Designing a minibinder against an Lrp family regulator

An exposed β-strand poses a particular chemical problem: its backbone needs hydrogen-bond partners in the right register, while the side chains on either face need neighbors of suitable shape and polarity. The site on this target, a DNA-binding Lrp family transcriptional regulator from Paracoccaceae, centered on such a strand near the end of the chain. All structures and changes in binding described here were predicted, and none was measured.

Target sequence: MNCVFIQLRCRPGRTYEVADAIYDREFASELYSTSGEYDLMLKVYIPEDEDIGRYINERILDIPHVDRSLTTLTFRAF

Starting binder, 84 residues: SSAEEEALEELVRLAEGDPDAENQLYATVDLDEMRNAPPDAELTLYAAGIHDGKLYLFTATVKAGDNVDEIAEKVRAAFREAIQ

Computed backbone of the complex, before any changes:
Amino acid sequence: MNCVFIQLRCRPGRTYEVADAIYDREFASELYSTSGEYDLMLKVYIPEDEDIGRYINERILDIPHVDRSLTTLTFRAF
Amino acid sequence: SSAEEEALEELVRLAEGDPDAENQLYATVDLDEMRNAPPDAELTLYAAGIHDGKLYLFTATVKAGDNVDEIAEKVRAAFREAIQ
């Protein structure tokens, strides 16, 4: 499994709608409200035989009210 | 730039909040740019890792066509250079 973090900036007043859409899709292991430039942070485990970009886009791209996203890949250091 | 500052700030937050950060490297990626660019286009990732209790912020150069394993090895190599 590949672990990635996805941070989302939502349109003002729409963060709970975006969070509900993510929750209903059942792909994120963790979902947090955050402060700063982003409103939500997702922790997602992706099967190693999946294309990470496609996996994420298929699950997030059609969620309304997402203004920006930032994806962070994780790797073992050694 | 504000994009660079944003990526670095989020890497610091992720690494400082992760109890396993000593075993992990973190690299931001623009997934749309990777998908839409020619496979041989070079892209810069902002990255973080911890060595001897110190947080290192660094960059790695990858190709848009690299798979996850190729990205991981390039980020590891850049980390080894950063901690020298």

In the starting model, the binder's first strand paired with the target's, with backbone hydrogen bonds from binder Leu25, Ala27 and Val29 to target Phe75, Leu73 and Thr71, respectively. The binder's first helix lay over target Phe5, Tyr38 and Leu70, its second reached Gly53, and its third met Ile52 and Phe75. At each step a script mutated the reference, meaning the best binder so far, and the result was compared with it. Both chains have residues numbered 68 and 76, so their owner is always given.

1. A3E left computed binding about where it was. Ala3, in the binder's first helix, had no steady contact with the target, and the glutamate only grazed target Arg68. Opposite charges can attract, but this pair formed no salt bridge, and the starting design remained the reference.

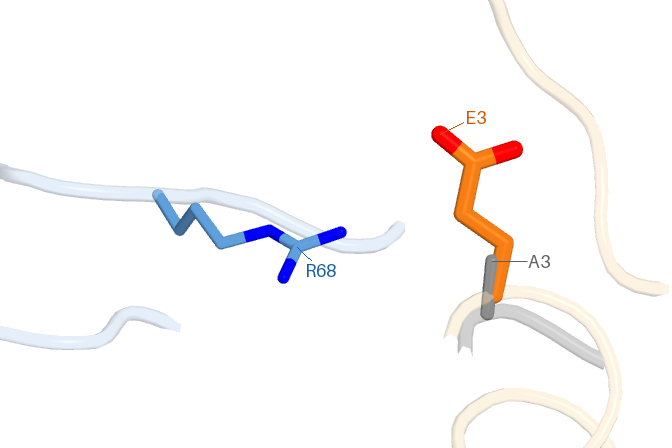
A3E beside target Arg68, with the old side chain in gray, the new one in orange and target residues in blue. Throughout, dashed lines are the polar contacts of just the one model drawn; a bond that most other predictions lack is treated as absent in the text.

2. V29H ranked worse and was dropped. Binder Val29, in the pairing strand, had rested against target Thr71 and Leu73. Histidine kept the backbone hydrogen bond and the Leu73 contact but no longer packed against Thr71, while binder Ile71 gained a contact with Leu73. A polar ring was probably a poorer fit here than valine, which is compact and favors strands.

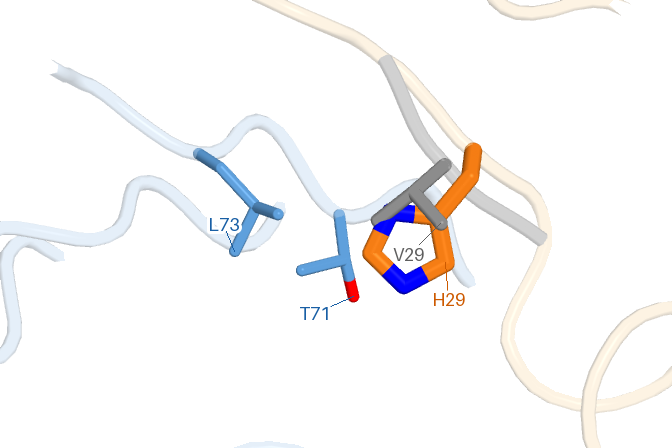
V29H with target Thr71 and Leu73.

3. With N23D, the ranking was essentially unchanged, and the reference stayed. Binder Asn23, in the loop before the strand, hydrogen-bonded to target Ala77 backbone to backbone, and aspartate did the same. That bond needs no particular side chain, which may be why the added charge mattered little.

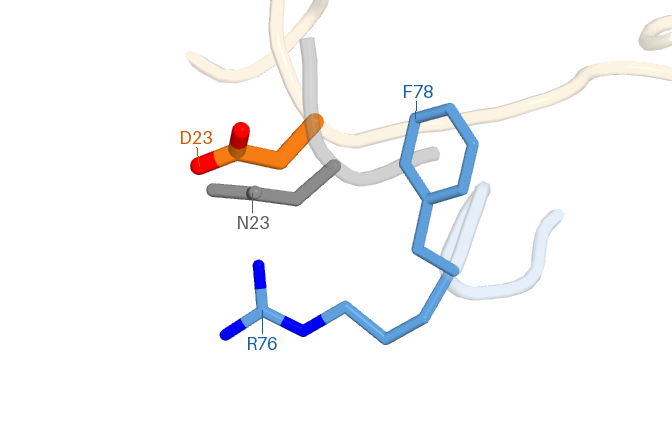
N23D near target Arg76 and Phe78.

4. A27Q+R35W was predicted to bind much more weakly and was discarded. In the binder's strand, Gln27 kept alanine's backbone bond and added side-chain contacts with target Leu73 and Phe75. In the second helix, Trp35 merely brushed target Asn57, as the arginine had. Binder Glu6 also lost its salt bridge to target Arg68. Placing a polar amide against hydrophobic side chains could have been costly, but the two mutations could not be separated.

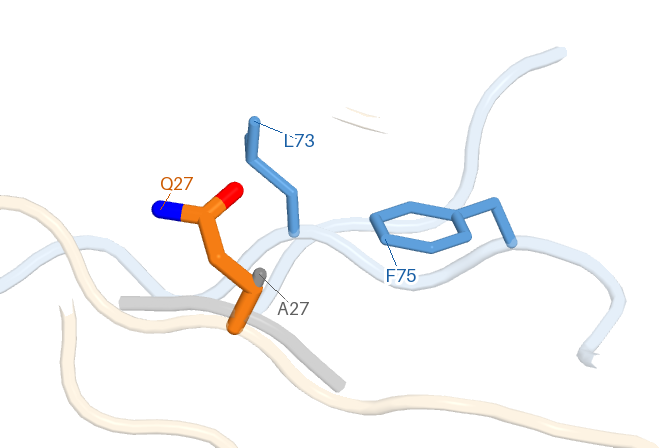
A27Q with target Leu73 and Phe75.

5. Computed binding fell sharply with L25P+V29L, which was also set aside. Binder Leu25 had lain against target Phe75 and Ala77; proline lost this packing, although a backbone bond to Phe75 persisted. Leu29 still touched target Leu73 but lacked valine's packing against Thr71. Proline suits strands poorly and leucine favors them less than valine does, so either mutation might have contributed.

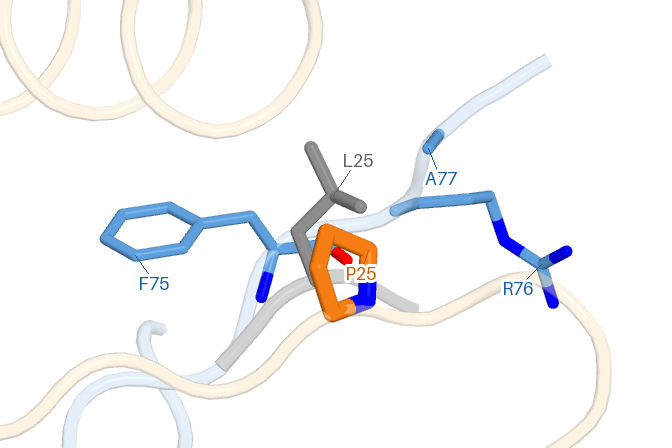
L25P with target Phe75, Arg76 and Ala77.

6. L31F ranked better and became the reference. From the binder's second helix, Leu31 had touched target Gly53 and Thr71. Phenylalanine retained both and extended to Ile52 and Leu73, bridging the target's helix and strand. Glycine leaves room on a helix surface, and the larger ring plausibly filled more of this nonpolar space. The binder's first helix changed too: Leu11 gained target Phe5, Met41 and Thr72, while Glu6 lost its salt bridge and Glu10 its hydrogen bond to target Gln7.

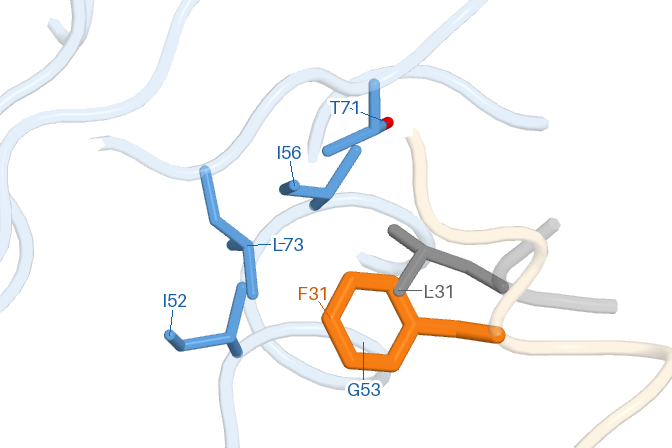
L31F among target Ile52, Gly53, Ile56, Thr71 and Leu73.

7. L25F+V29L ranked far worse than the new reference and was rejected. Binder Phe25 kept leucine's contacts and added target Arg76, while Leu29 held the same partners as Val29 in this reference. Binder Val75, however, lost touch with target Phe75, and Leu11 and Leu14 with target Met41. The bulkier side chains may have disturbed the surrounding fit, though neither could be blamed individually.

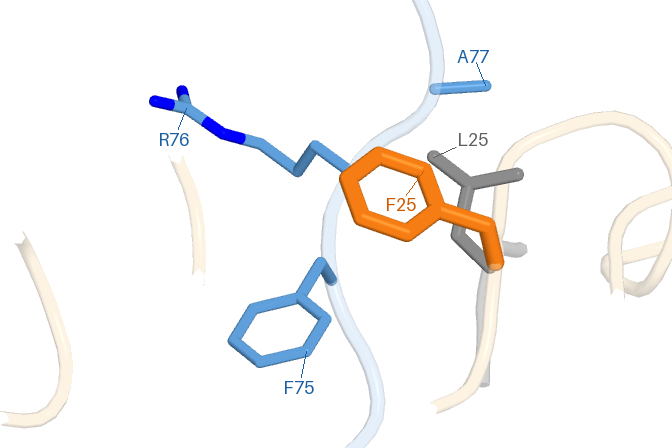
L25F with target Phe75, Arg76 and Ala77.

8. L25P on its own drove computed binding steeply down and was not kept. This time the proline retained leucine's contacts with target Phe75 and Ala77, and binder Asn23, Arg80 and Ile83 even gained contacts with target Phe78. The contacts therefore did not explain the loss. Proline's restricted backbone and missing amide hydrogen may have strained the binder's strand; whatever the cause, it needed no help from V29L.

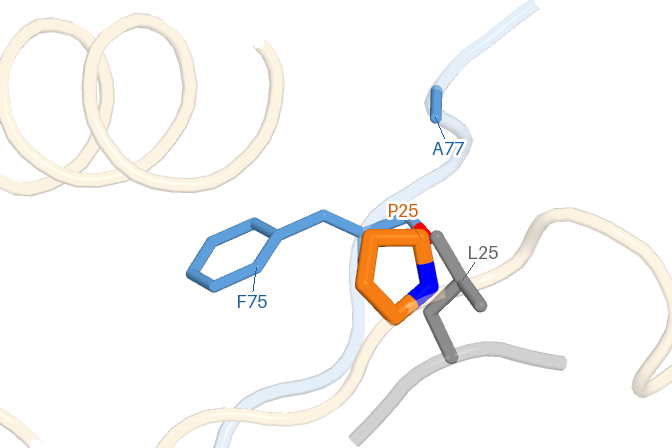
L25P with target Phe75 and Ala77.

9. R35L+F79L was predicted to bind more weakly, so the reference stood. Binder Leu35 settled against target Gly53 and Asn57, where arginine had hardly reached. In the binder's third helix, however, Phe79 had covered target Ala77 and Phe78, and the smaller leucine made no steady contact. Losing that aromatic cover was a plausible cost, although the pair did not isolate it.

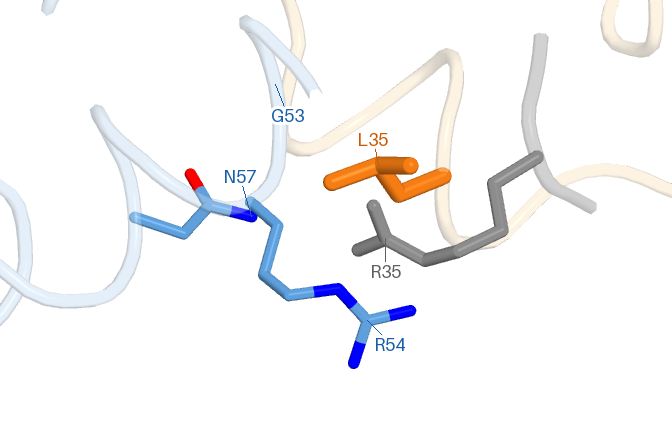
R35L near target Gly53, Arg54 and Asn57.

10. F79Y+I83M ranked about level with the reference and did not replace it. Binder Tyr79 held on to target Ala77 but not Phe78, and Met83, near the binder's C-terminus, gave up isoleucine's marginal touch on Phe78. Elsewhere, binder Asp30 gained a salt bridge to target Arg68. Together with step 9, this hinted that an aromatic ring over Ala77 mattered more than contact with Phe78.

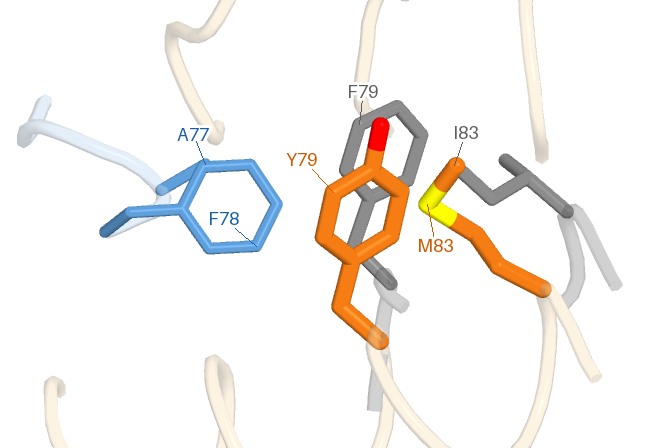
F79Y+I83M with target Ala77 and Phe78.

11. For Q24H+A27N, computed binding went down a long way, and neither mutation was retained. Binder Gln24 had only skimmed the end of the target strand, whereas histidine lay against target Phe75 and Arg76. Asn27 kept the backbone bond but traded the Phe75 contact that alanine made in this reference for one with Leu73. As in step 4, an amide beside these hydrophobic residues accompanied a large loss, again with a second mutation clouding the inference.

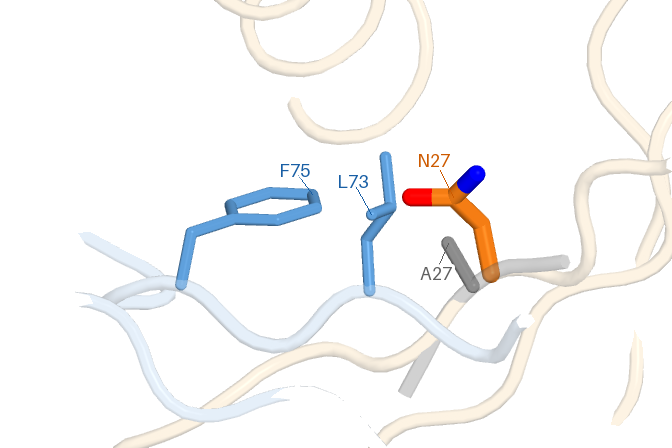
A27N with target Leu73 and Phe75.

12. A27V+V68R was predicted to bind more tightly, and both mutations entered the reference alongside L31F. Binder Val27 touched both target Leu73 and Phe75, where alanine had reached only Phe75, and it brought no polar group to bury. In the third helix, binder Arg68 kept valine's contact with target Ile52 and added a hydrogen bond to the backbone of Thr74. Binder Thr28 also gained a hydrogen bond to target Thr72, and Asp30 a salt bridge to target Arg68. Either mutation could have supplied the gain.

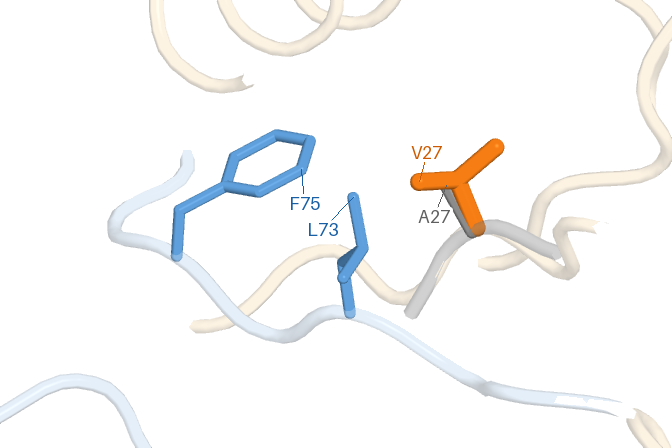
A27V with target Leu73 and Phe75.

13. R68L sent computed binding down, and the arginine stayed. The binder's Arg68 had combined packing against target Ile52 with the bond to the Thr74 backbone. Leucine could not donate that bond and made only glancing contact with Ile52 and Leu73. This single change suggested that arginine's reach and polar tip were useful, without revealing how much Val27 had contributed in step 12.

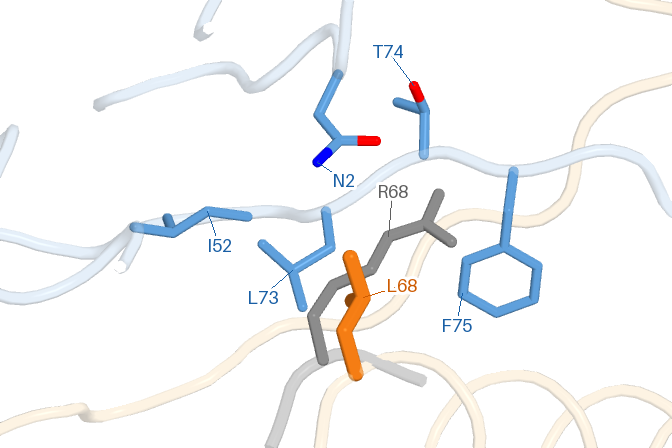
Binder mutation R68L with target Asn2, Ile52, Leu73, Thr74 and Phe75.

14. V27I+R76L ranked far worse and went no further. Binder Ile27 kept its backbone bond and its contact with target Phe75 but stopped packing against Leu73. In the third helix, binder Arg76 had touched target Phe75 and Ala77 and hydrogen-bonded to the backbone of target Arg76; leucine kept only Ala77. Binder Leu25 and Val75 also lost their packing against Phe75. Crowding by isoleucine, loss of the arginine, or both may have loosened this cluster.

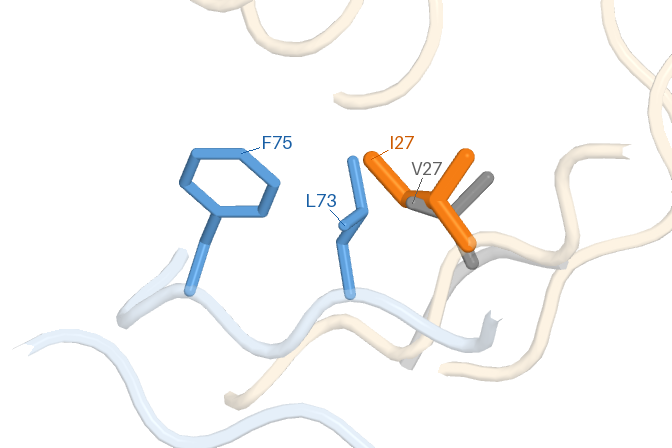
V27I with target Leu73 and Phe75.

15. With L25W, the binder was predicted to bind far more weakly, and leucine was retained. Tryptophan preserved the backbone bond, but its side chain lay against target Arg76 and Ala77 rather than Phe75 and Ala77. Further along, binder Val27 lost its packing against target Leu73, Thr28 its hydrogen bond to Thr72, and Asp30 its salt bridge. The indole was probably too large to fit without unsettling the strand.

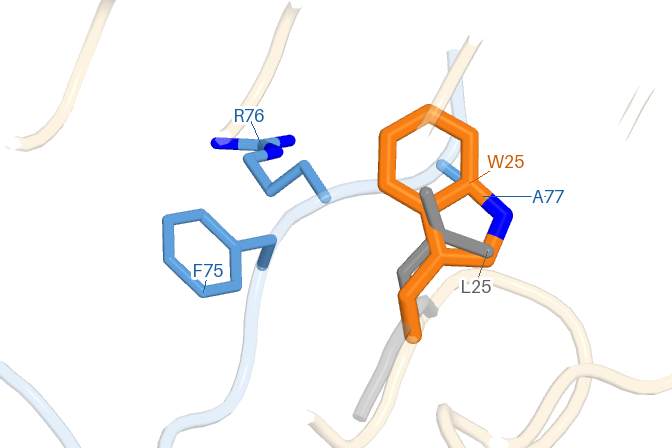
L25W with target Phe75, Arg76 and Ala77.

16. T28I+F31L made little difference to computed binding, leaving the reference in place. In the binder's strand, Ile28 stayed against target Leu70 but could not make threonine's hydrogen bond to Thr72. Leu31 kept only target Ile52 from the phenylalanine's partners. Among other shifts, binder Asp18 gained a salt bridge to target Lys43 while Glu4 lost one to target Arg68. Given step 6, isoleucine may have offset the loss of the ring, or the ring may have mattered less in this background; the contacts did not settle it.

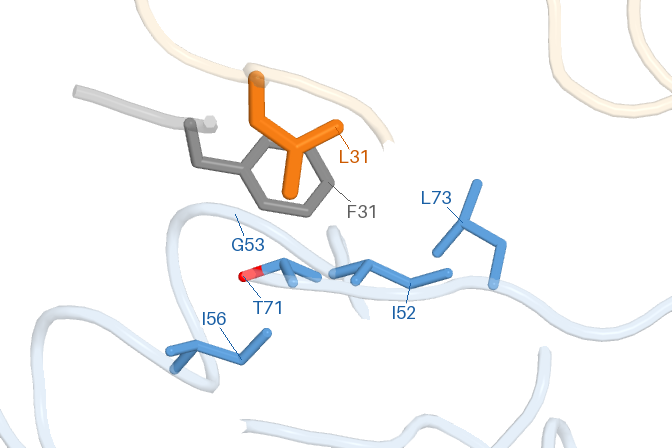
F31L among target Ile52, Gly53, Ile56, Thr71 and Leu73.

17. E4D+L25K ranked much worse and was not adopted. In the binder's first helix, Asp4 kept glutamate's salt bridge to target Arg68 and its contact with Leu70, adding a hydrogen bond to Tyr38. Lys25 matched leucine's contacts, but binder Phe79 came away from target Ala77 and Phe78. A charge in this hydrophobic cluster was a likely liability, although aspartate's low helix propensity could also have contributed.

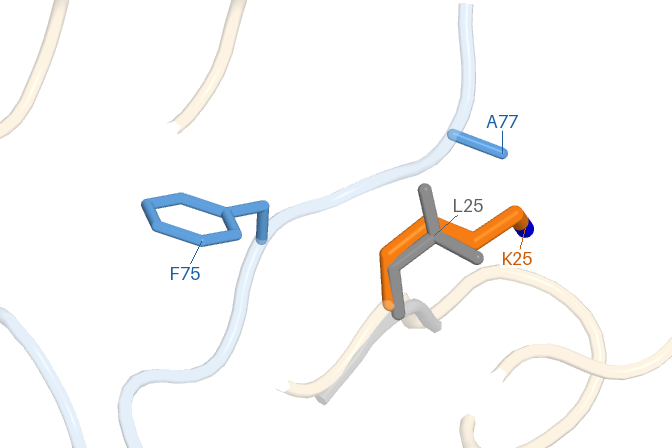
L25K with target Phe75 and Ala77.

The best design overall came from step 12 and carried A27V+L31F+V68R. It ranked far better than the start, and its interface was predicted with confidence.

Final binder: SSAEEEALEELVRLAEGDPDAENQLYVTVDFDEMRNAPPDAELTLYAAGIHDGKLYLFTATVKAGDNRDEIAEKVRAAFREAIQ

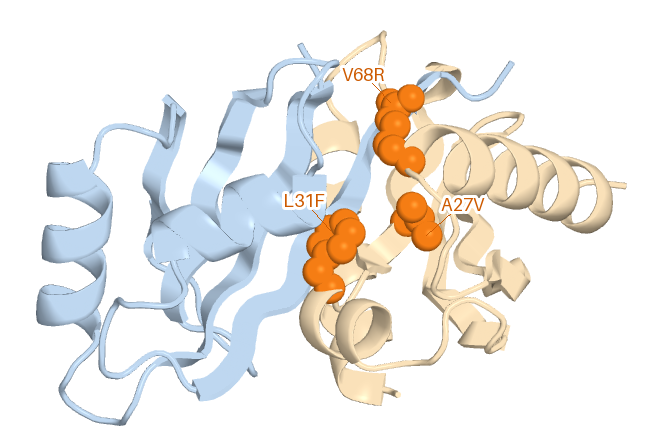
The final complex, with the target in pale blue, the binder in pale orange and side chains that differ from the start as orange spheres.

For this target, the predictions favored a paired strand with closely fitted nonpolar side chains at binder positions 25, 27 and 29. Leucine was preferred at 25, against target Phe75 and Ala77: proline and tryptophan each ranked far worse alone, as did phenylalanine and lysine in pairs. Valine appeared to suit 27, between target Leu73 and Phe75, where glutamine, asparagine and isoleucine occurred only in much poorer pairs. Valine also outranked histidine at 29.

Around that strand, the models favored phenylalanine at binder position 31, spanning target Ile52 to Leu73, with step 16 as a caveat, and arginine at binder position 68, reaching the target's backbone. More tentatively, they supported keeping binder Arg76 and an aromatic ring at 79. Binder Glu4 and Asp30 paired with target Arg68 in the final model, though their value was never isolated, and added acids at binder positions 3 and 23 brought no predicted gain. The main things to avoid were proline, excess bulk and probably polar groups on the strand's hydrophobic face, where even variants that kept their backbone bonds and gained contacts were predicted to bind more weakly.